Client: The target is a DUF2624 domain-containing protein from Peribacillus, or possibly one domain of it. Its sequence is: MKFYEMMVNQKINNIKRDELLKIGRQYGVILSPEHAEKIASILNGKNINIFDPQQRQQVIQNIAAIAGKKTALQIESIFNKLT

The starting minibinder is: SARLRKAIDNAKQGLKEAEDALNDPNVRLYRILFLVDGALEASGEPPEEDEEEAAAADENDPAVRRRLRRKLRRQIRRLRRRIRELRRELRRSQ

What is the site like?

Consultant: It is a helical surface with greasy and charged parts. Binder F34, on helix 2, sits against target V8, K11, I23 and L82, while binder L35 covers target F3 and Y4. Binder E41 and D50 form salt bridges with target K11 and R25, respectively. All structures and binding effects here are computed, not measured, and may be mistaken.

Client: Does the R31I variant bind more tightly than the starting design?

Consultant: No, far less tightly, by prediction. R31 in binder helix 2 lies against target Y4, and with isoleucine no reliable binding pose emerges. A short, branched side chain may be a poor substitute for arginine's long reach along that ring. The start remains the parent sequence, on which new swaps are made.

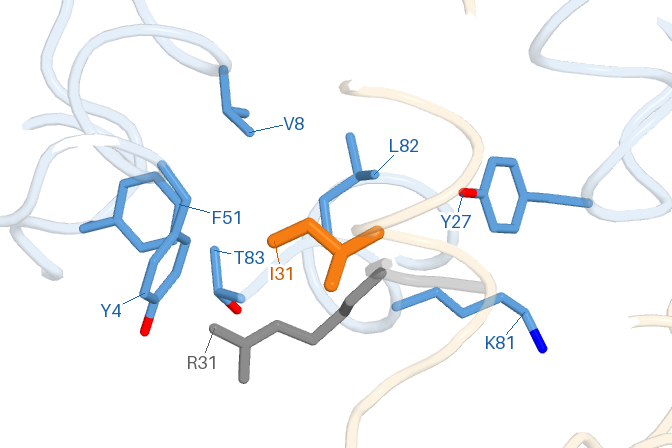
R31I is shown near target Y4, K81 and L82, with the old side chain gray, the new one orange and target residues blue. Throughout, dashed lines are the polar contacts of just the one model drawn; the text follows the consensus of the predictions, so the two can differ.

Client: How would you categorise N10S, R31E, F34S and D50S together?

Consultant: Strongly affinity-reducing in the prediction, with no dependable pose. In the parent sequence, N10 touches target F3, and D50 meets target K22 and R25. Losing binder F34's ring is a plausible cause, but the blame cannot be separated.

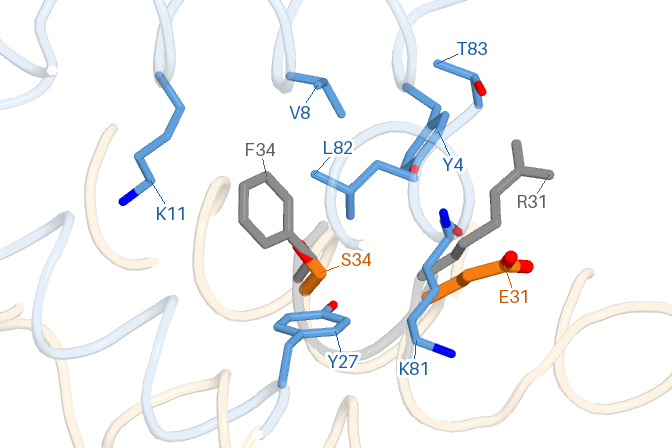
R31E and F34S are laid onto the earlier pose, near target Y4, V8, K11 and L82.

Client: Would Y30F make a stronger or a weaker candidate?

Consultant: Stronger, the prediction suggests, so it joins the parent sequence. Either ring at this helix 2 position rests on target Y27, so the hydroxyl appears dispensable. Binder R28 stops packing against target K81, but the contacts do not explain the gain.

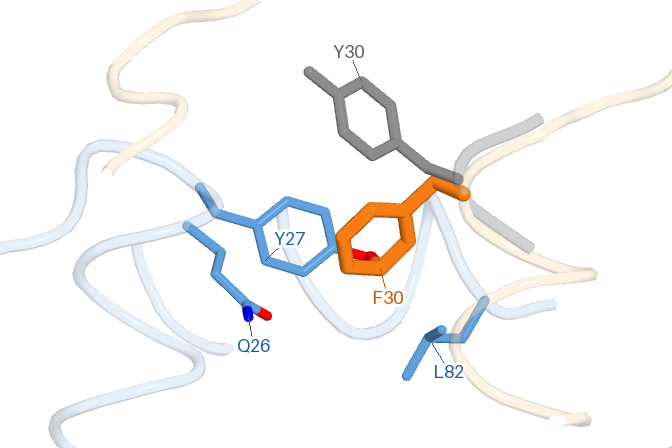
Y30F is shown beside target Q26, Y27 and L82.

Client: Does a variant with Q13F, G14Q, A54E and R87E hold on more tightly?

Consultant: Seemingly not; its predicted grip loosens greatly, leaving its placement uncertain. Before the swaps, binder Q13 and G14 in helix 1 lie by target F3, loop residue A54 grazes target R25 and Q26, and R87 in helix 3 makes no lasting contact. Crowding near target F3 is one possibility.

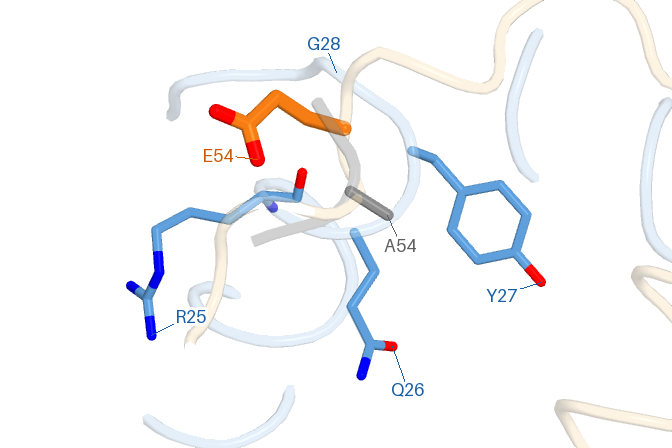
A54E is shown near target R25, Q26 and Y27.

Client: Does F34L bind more tightly than the parent sequence?

Consultant: No, less tightly, as modelled. Leucine touches target Y4 instead of V8, K11, I23 and L82. The binder shifts, its E17 gaining hydrogen bonds to the target backbone at K2 and F3 while its R28 loses one to K81. Leucine is greasy too, but probably cannot fill the ring's space.

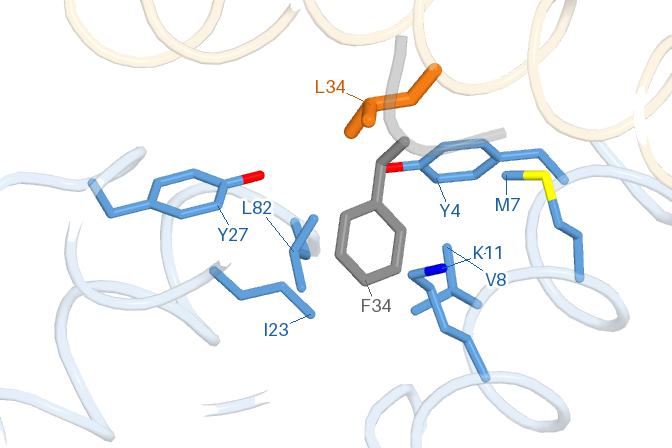
F34L is shown among target Y4, V8, K11, I23 and L82.

Client: Is Q13G affinity-enhancing, reducing or neutral?

Consultant: Enhancing, by prediction, and it is kept. Glutamine lies against target F3, whereas glycine only brushes it. Binder E17 now meets F3 as binder N10 leaves it, and binder F34 also reaches target I12. Removing bulk may let helix 1 settle more comfortably.

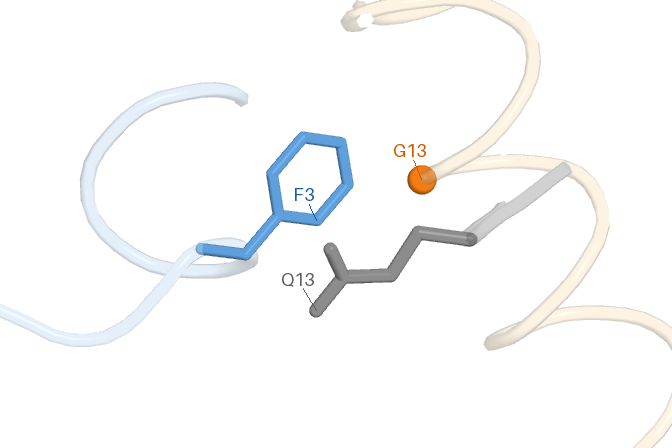
Q13G is shown next to target F3.

Client: Would E17Q be a stronger or a weaker candidate?

Consultant: Neither; it is predicted to be about equivalent, so the parent sequence stands. Both side chains rest on target F3 from helix 1, which suggests that this contact does not need the charge.

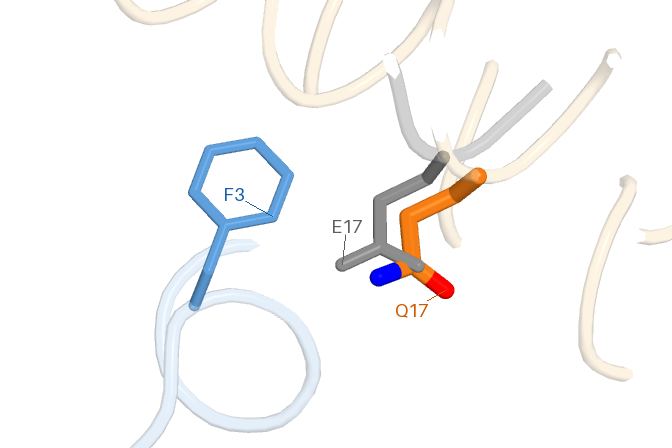
E17Q is shown beside target F3.

Client: Does N10D hold the target more tightly?

Consultant: Seemingly not; the modelled grip loosens. Binder N10, in helix 1, now sits against target M7, while aspartate merely skims target F3. A charge may be awkward beside these greasy residues. Binder R28 gains a hydrogen bond to target N80's backbone and binder R31 reaches target L82, apparently without compensating.

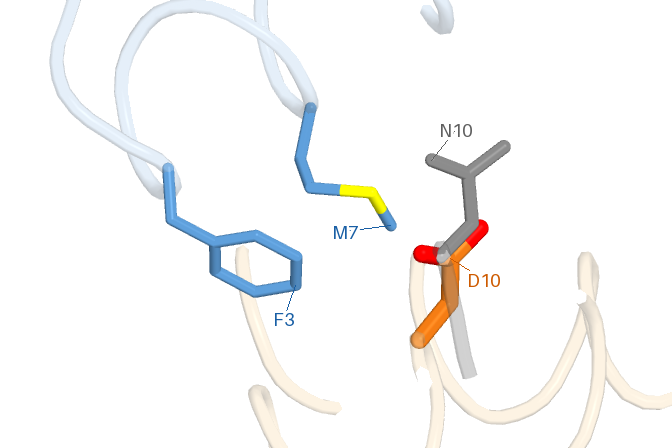
N10D is shown with target F3 and M7.

Client: Does the A55E variant bind more tightly?

Consultant: No, it is expected to bind far less tightly. This binder loop alanine only grazes target R25 and Q26, and glutamate leaves no trustworthy pose. An acid near arginine might look attractive, and such light contacts do not explain the loss.

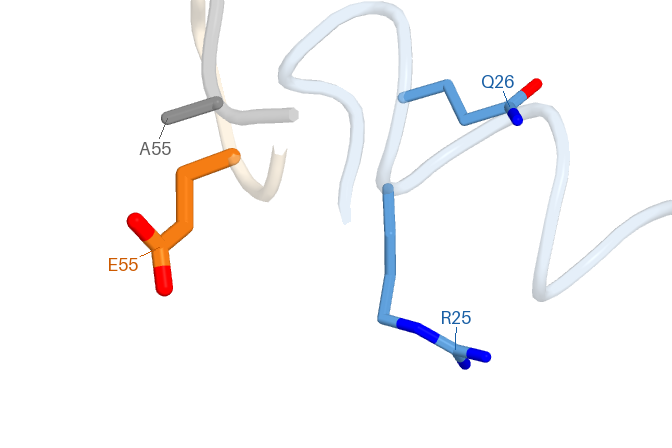
A55E is shown near target R25 and Q26.

Client: How would you categorise N10D paired with G14A?

Consultant: Affinity-enhancing in the prediction, and both enter the parent sequence. Binder D10 keeps the contact with target M7, and binder R28 adds a hydrogen bond to target N80's backbone. Since N10D alone does worse, G14A makes the difference here. Alanine, like glycine, hardly touches target F3, so it may act by steadying helix 1.

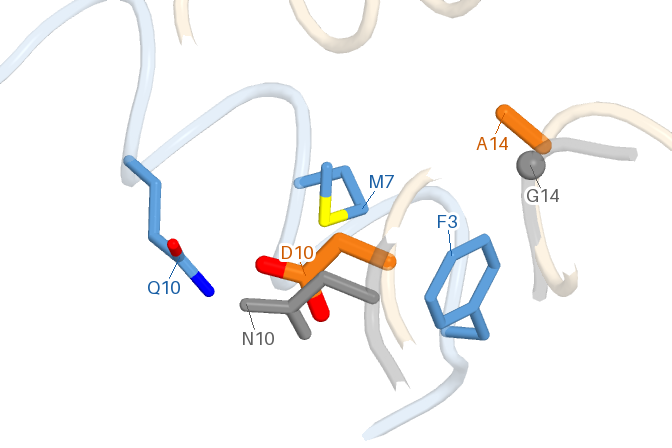
N10D and G14A are shown near target F3, M7 and Q10.

Client: Is D10I with A56E a stronger or a weaker candidate?

Consultant: Weaker, as computed. Isoleucine still meets target M7, and binder loop position 56 keeps its backbone hydrogen bond with target Q26. Binder E48 loses its backbone hydrogen bond to target K22, which may matter, though neither swap can be singled out.

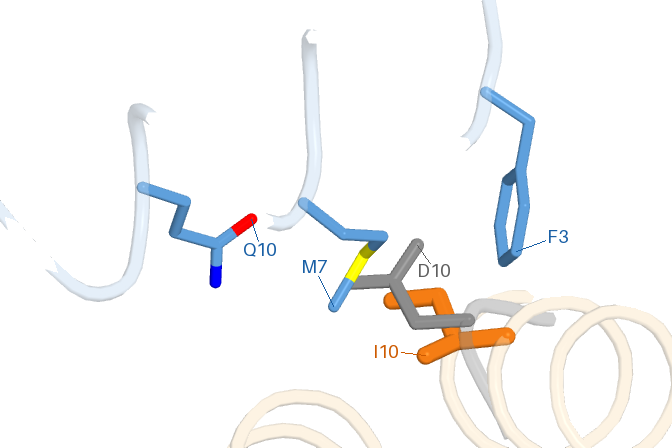
D10I is shown beside target F3, M7 and Q10.

Client: Does D37G tighten the hold?

Consultant: Seemingly not; the predicted grip loosens sharply. Binder D37 lightly touches target K11 and Q26, and glycine makes no consistent contact. That seems too little to explain the drop; glycine's flexibility may destabilise helix 2.

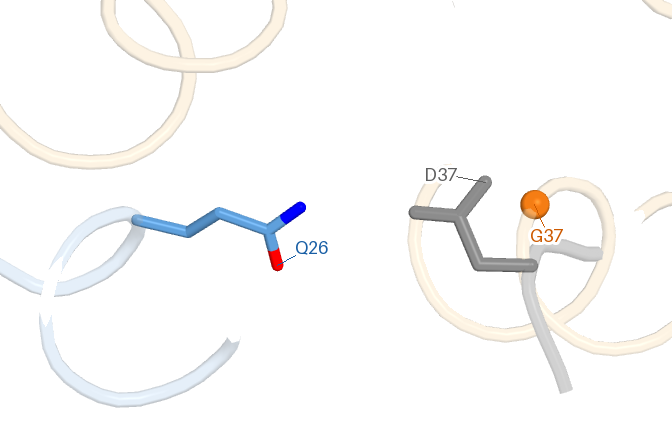
D37G is shown near target Q26.

Client: Does D10F bind more tightly than the parent sequence?

Consultant: No, far less tightly, by prediction. The ring keeps aspartate's contact with target M7 and adds target F3. Extra contact need not mean a better fit, and the bulk may disturb how helix 1 sits.

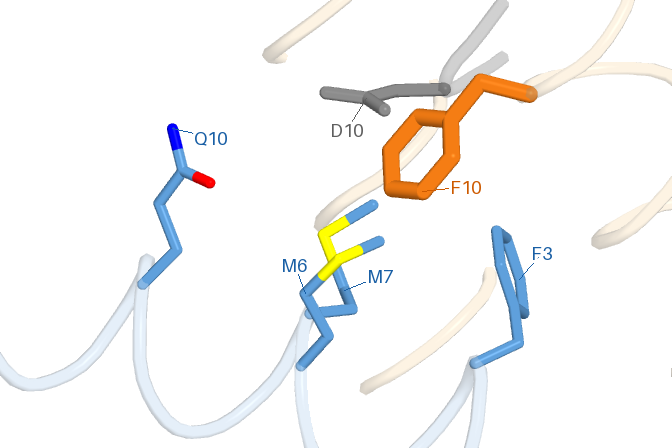
D10F is shown among target F3, M6, M7 and Q10.

Client: Which category fits F34E with P47A?

Consultant: Heavily affinity-reducing, as modelled, with no convincing pose. Binder loop residue P47 only brushes target K22. Putting a charge where binder F34 meets target V8, I23 and L82 is the likelier cause, though the swaps are not separated.

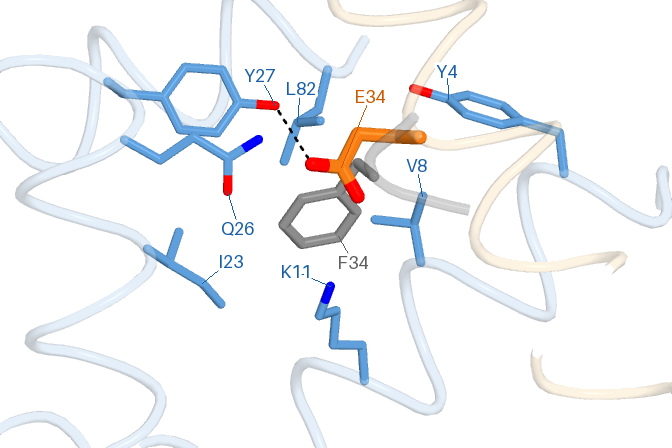
F34E is shown among target V8, K11, I23 and L82.

Client: Would D10G be stronger or weaker?

Consultant: Weaker, the prediction suggests. Aspartate rests on target M7, while glycine scarcely reaches it or F3, and may also loosen the helix. Alongside the bulkier swaps, this hints that a modest polar side chain suits the position.

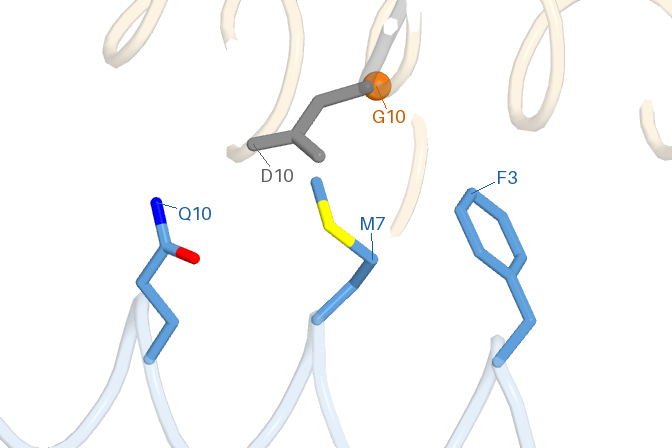
D10G is shown with target F3, M7 and Q10.

Client: Does a variant with E17D, R28S, A55E and N60D hold on more tightly?

Consultant: Seemingly yes, by prediction, and it becomes the parent sequence. The shorter binder D17 eases off target F3. In the binder's loops, S28 gives up arginine's hydrogen bonds to the backbone of target N80 and K81, E55 grazes target R25 and Q26, and position 60 still has no stable contact. Binder R31 now bonds to target K81's backbone instead. No single swap earns the credit, and A55E's earlier loss suggests that its effect depends on the surrounding sequence.

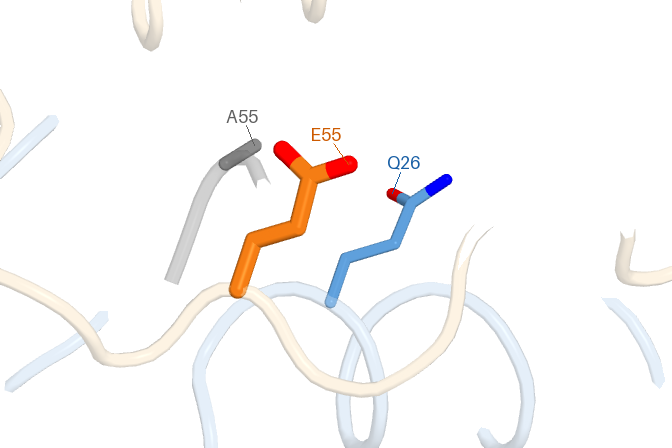
A55E is shown beside target Q26.

Client: Does F30Q bind more tightly?

Consultant: No, less tightly, as computed. Binder F30 lies against target Y27 and K81 and has a backbone hydrogen bond with Y27, whereas glutamine barely reaches Y27. A flexible amide probably cannot replace the broad aromatic face.

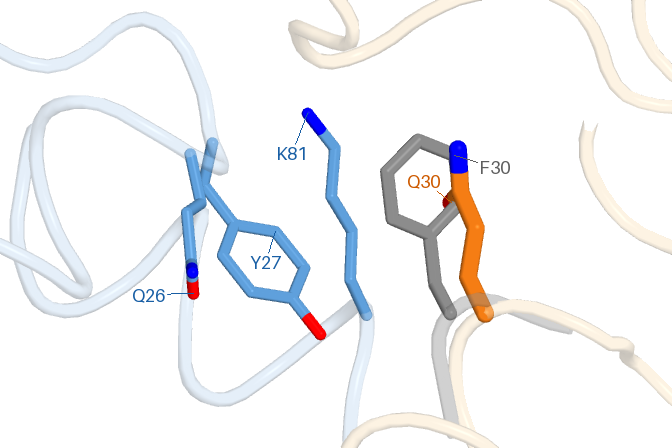
F30Q is shown near target Q26, Y27 and K81.

Client: Which design comes out best overall?

Consultant: The one carrying N10D, Q13G, G14A, E17D, R28S, Y30F, A55E and N60D. It is predicted to bind far better than the start, with a confidently modelled interface: SARLRKAIDDAKGALKDAEDALNDPNVSLFRILFLVDGALEASGEPPEEDEEEAEAADEDDPAVRRRLRRKLRRQIRRLRRRIRELRRELRRSQ

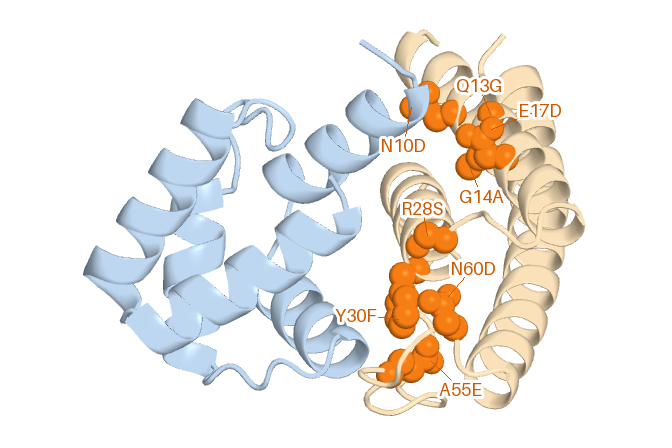
The whole final complex is shown with the target pale blue, the binder pale orange and side chains that differ from the start as orange spheres.

Client: So what does this target want from a binder?

Consultant: The predictions favor an interface carried by binder helix 2. That means phenylalanine at 34 against target V8, K11, I23 and L82, phenylalanine at 30 against target Y27 and K81, and arginine at 31 along target Y4 and L82. Binder L35 covers target F3, Y4 and M7, and binder E41 pairs with target K11, though neither is varied here.

On helix 1, they favor small residues near target F3 and M7: glycine at 13, and aspartate at 10 when alanine occupies 14. They argue against bulky greasy residues or glycine at 10, glycine at 37, isoleucine at 31, and giving up the ring at 30 or 34. Glutamate at 55 is favored only in combination, so it is best avoided as a lone swap.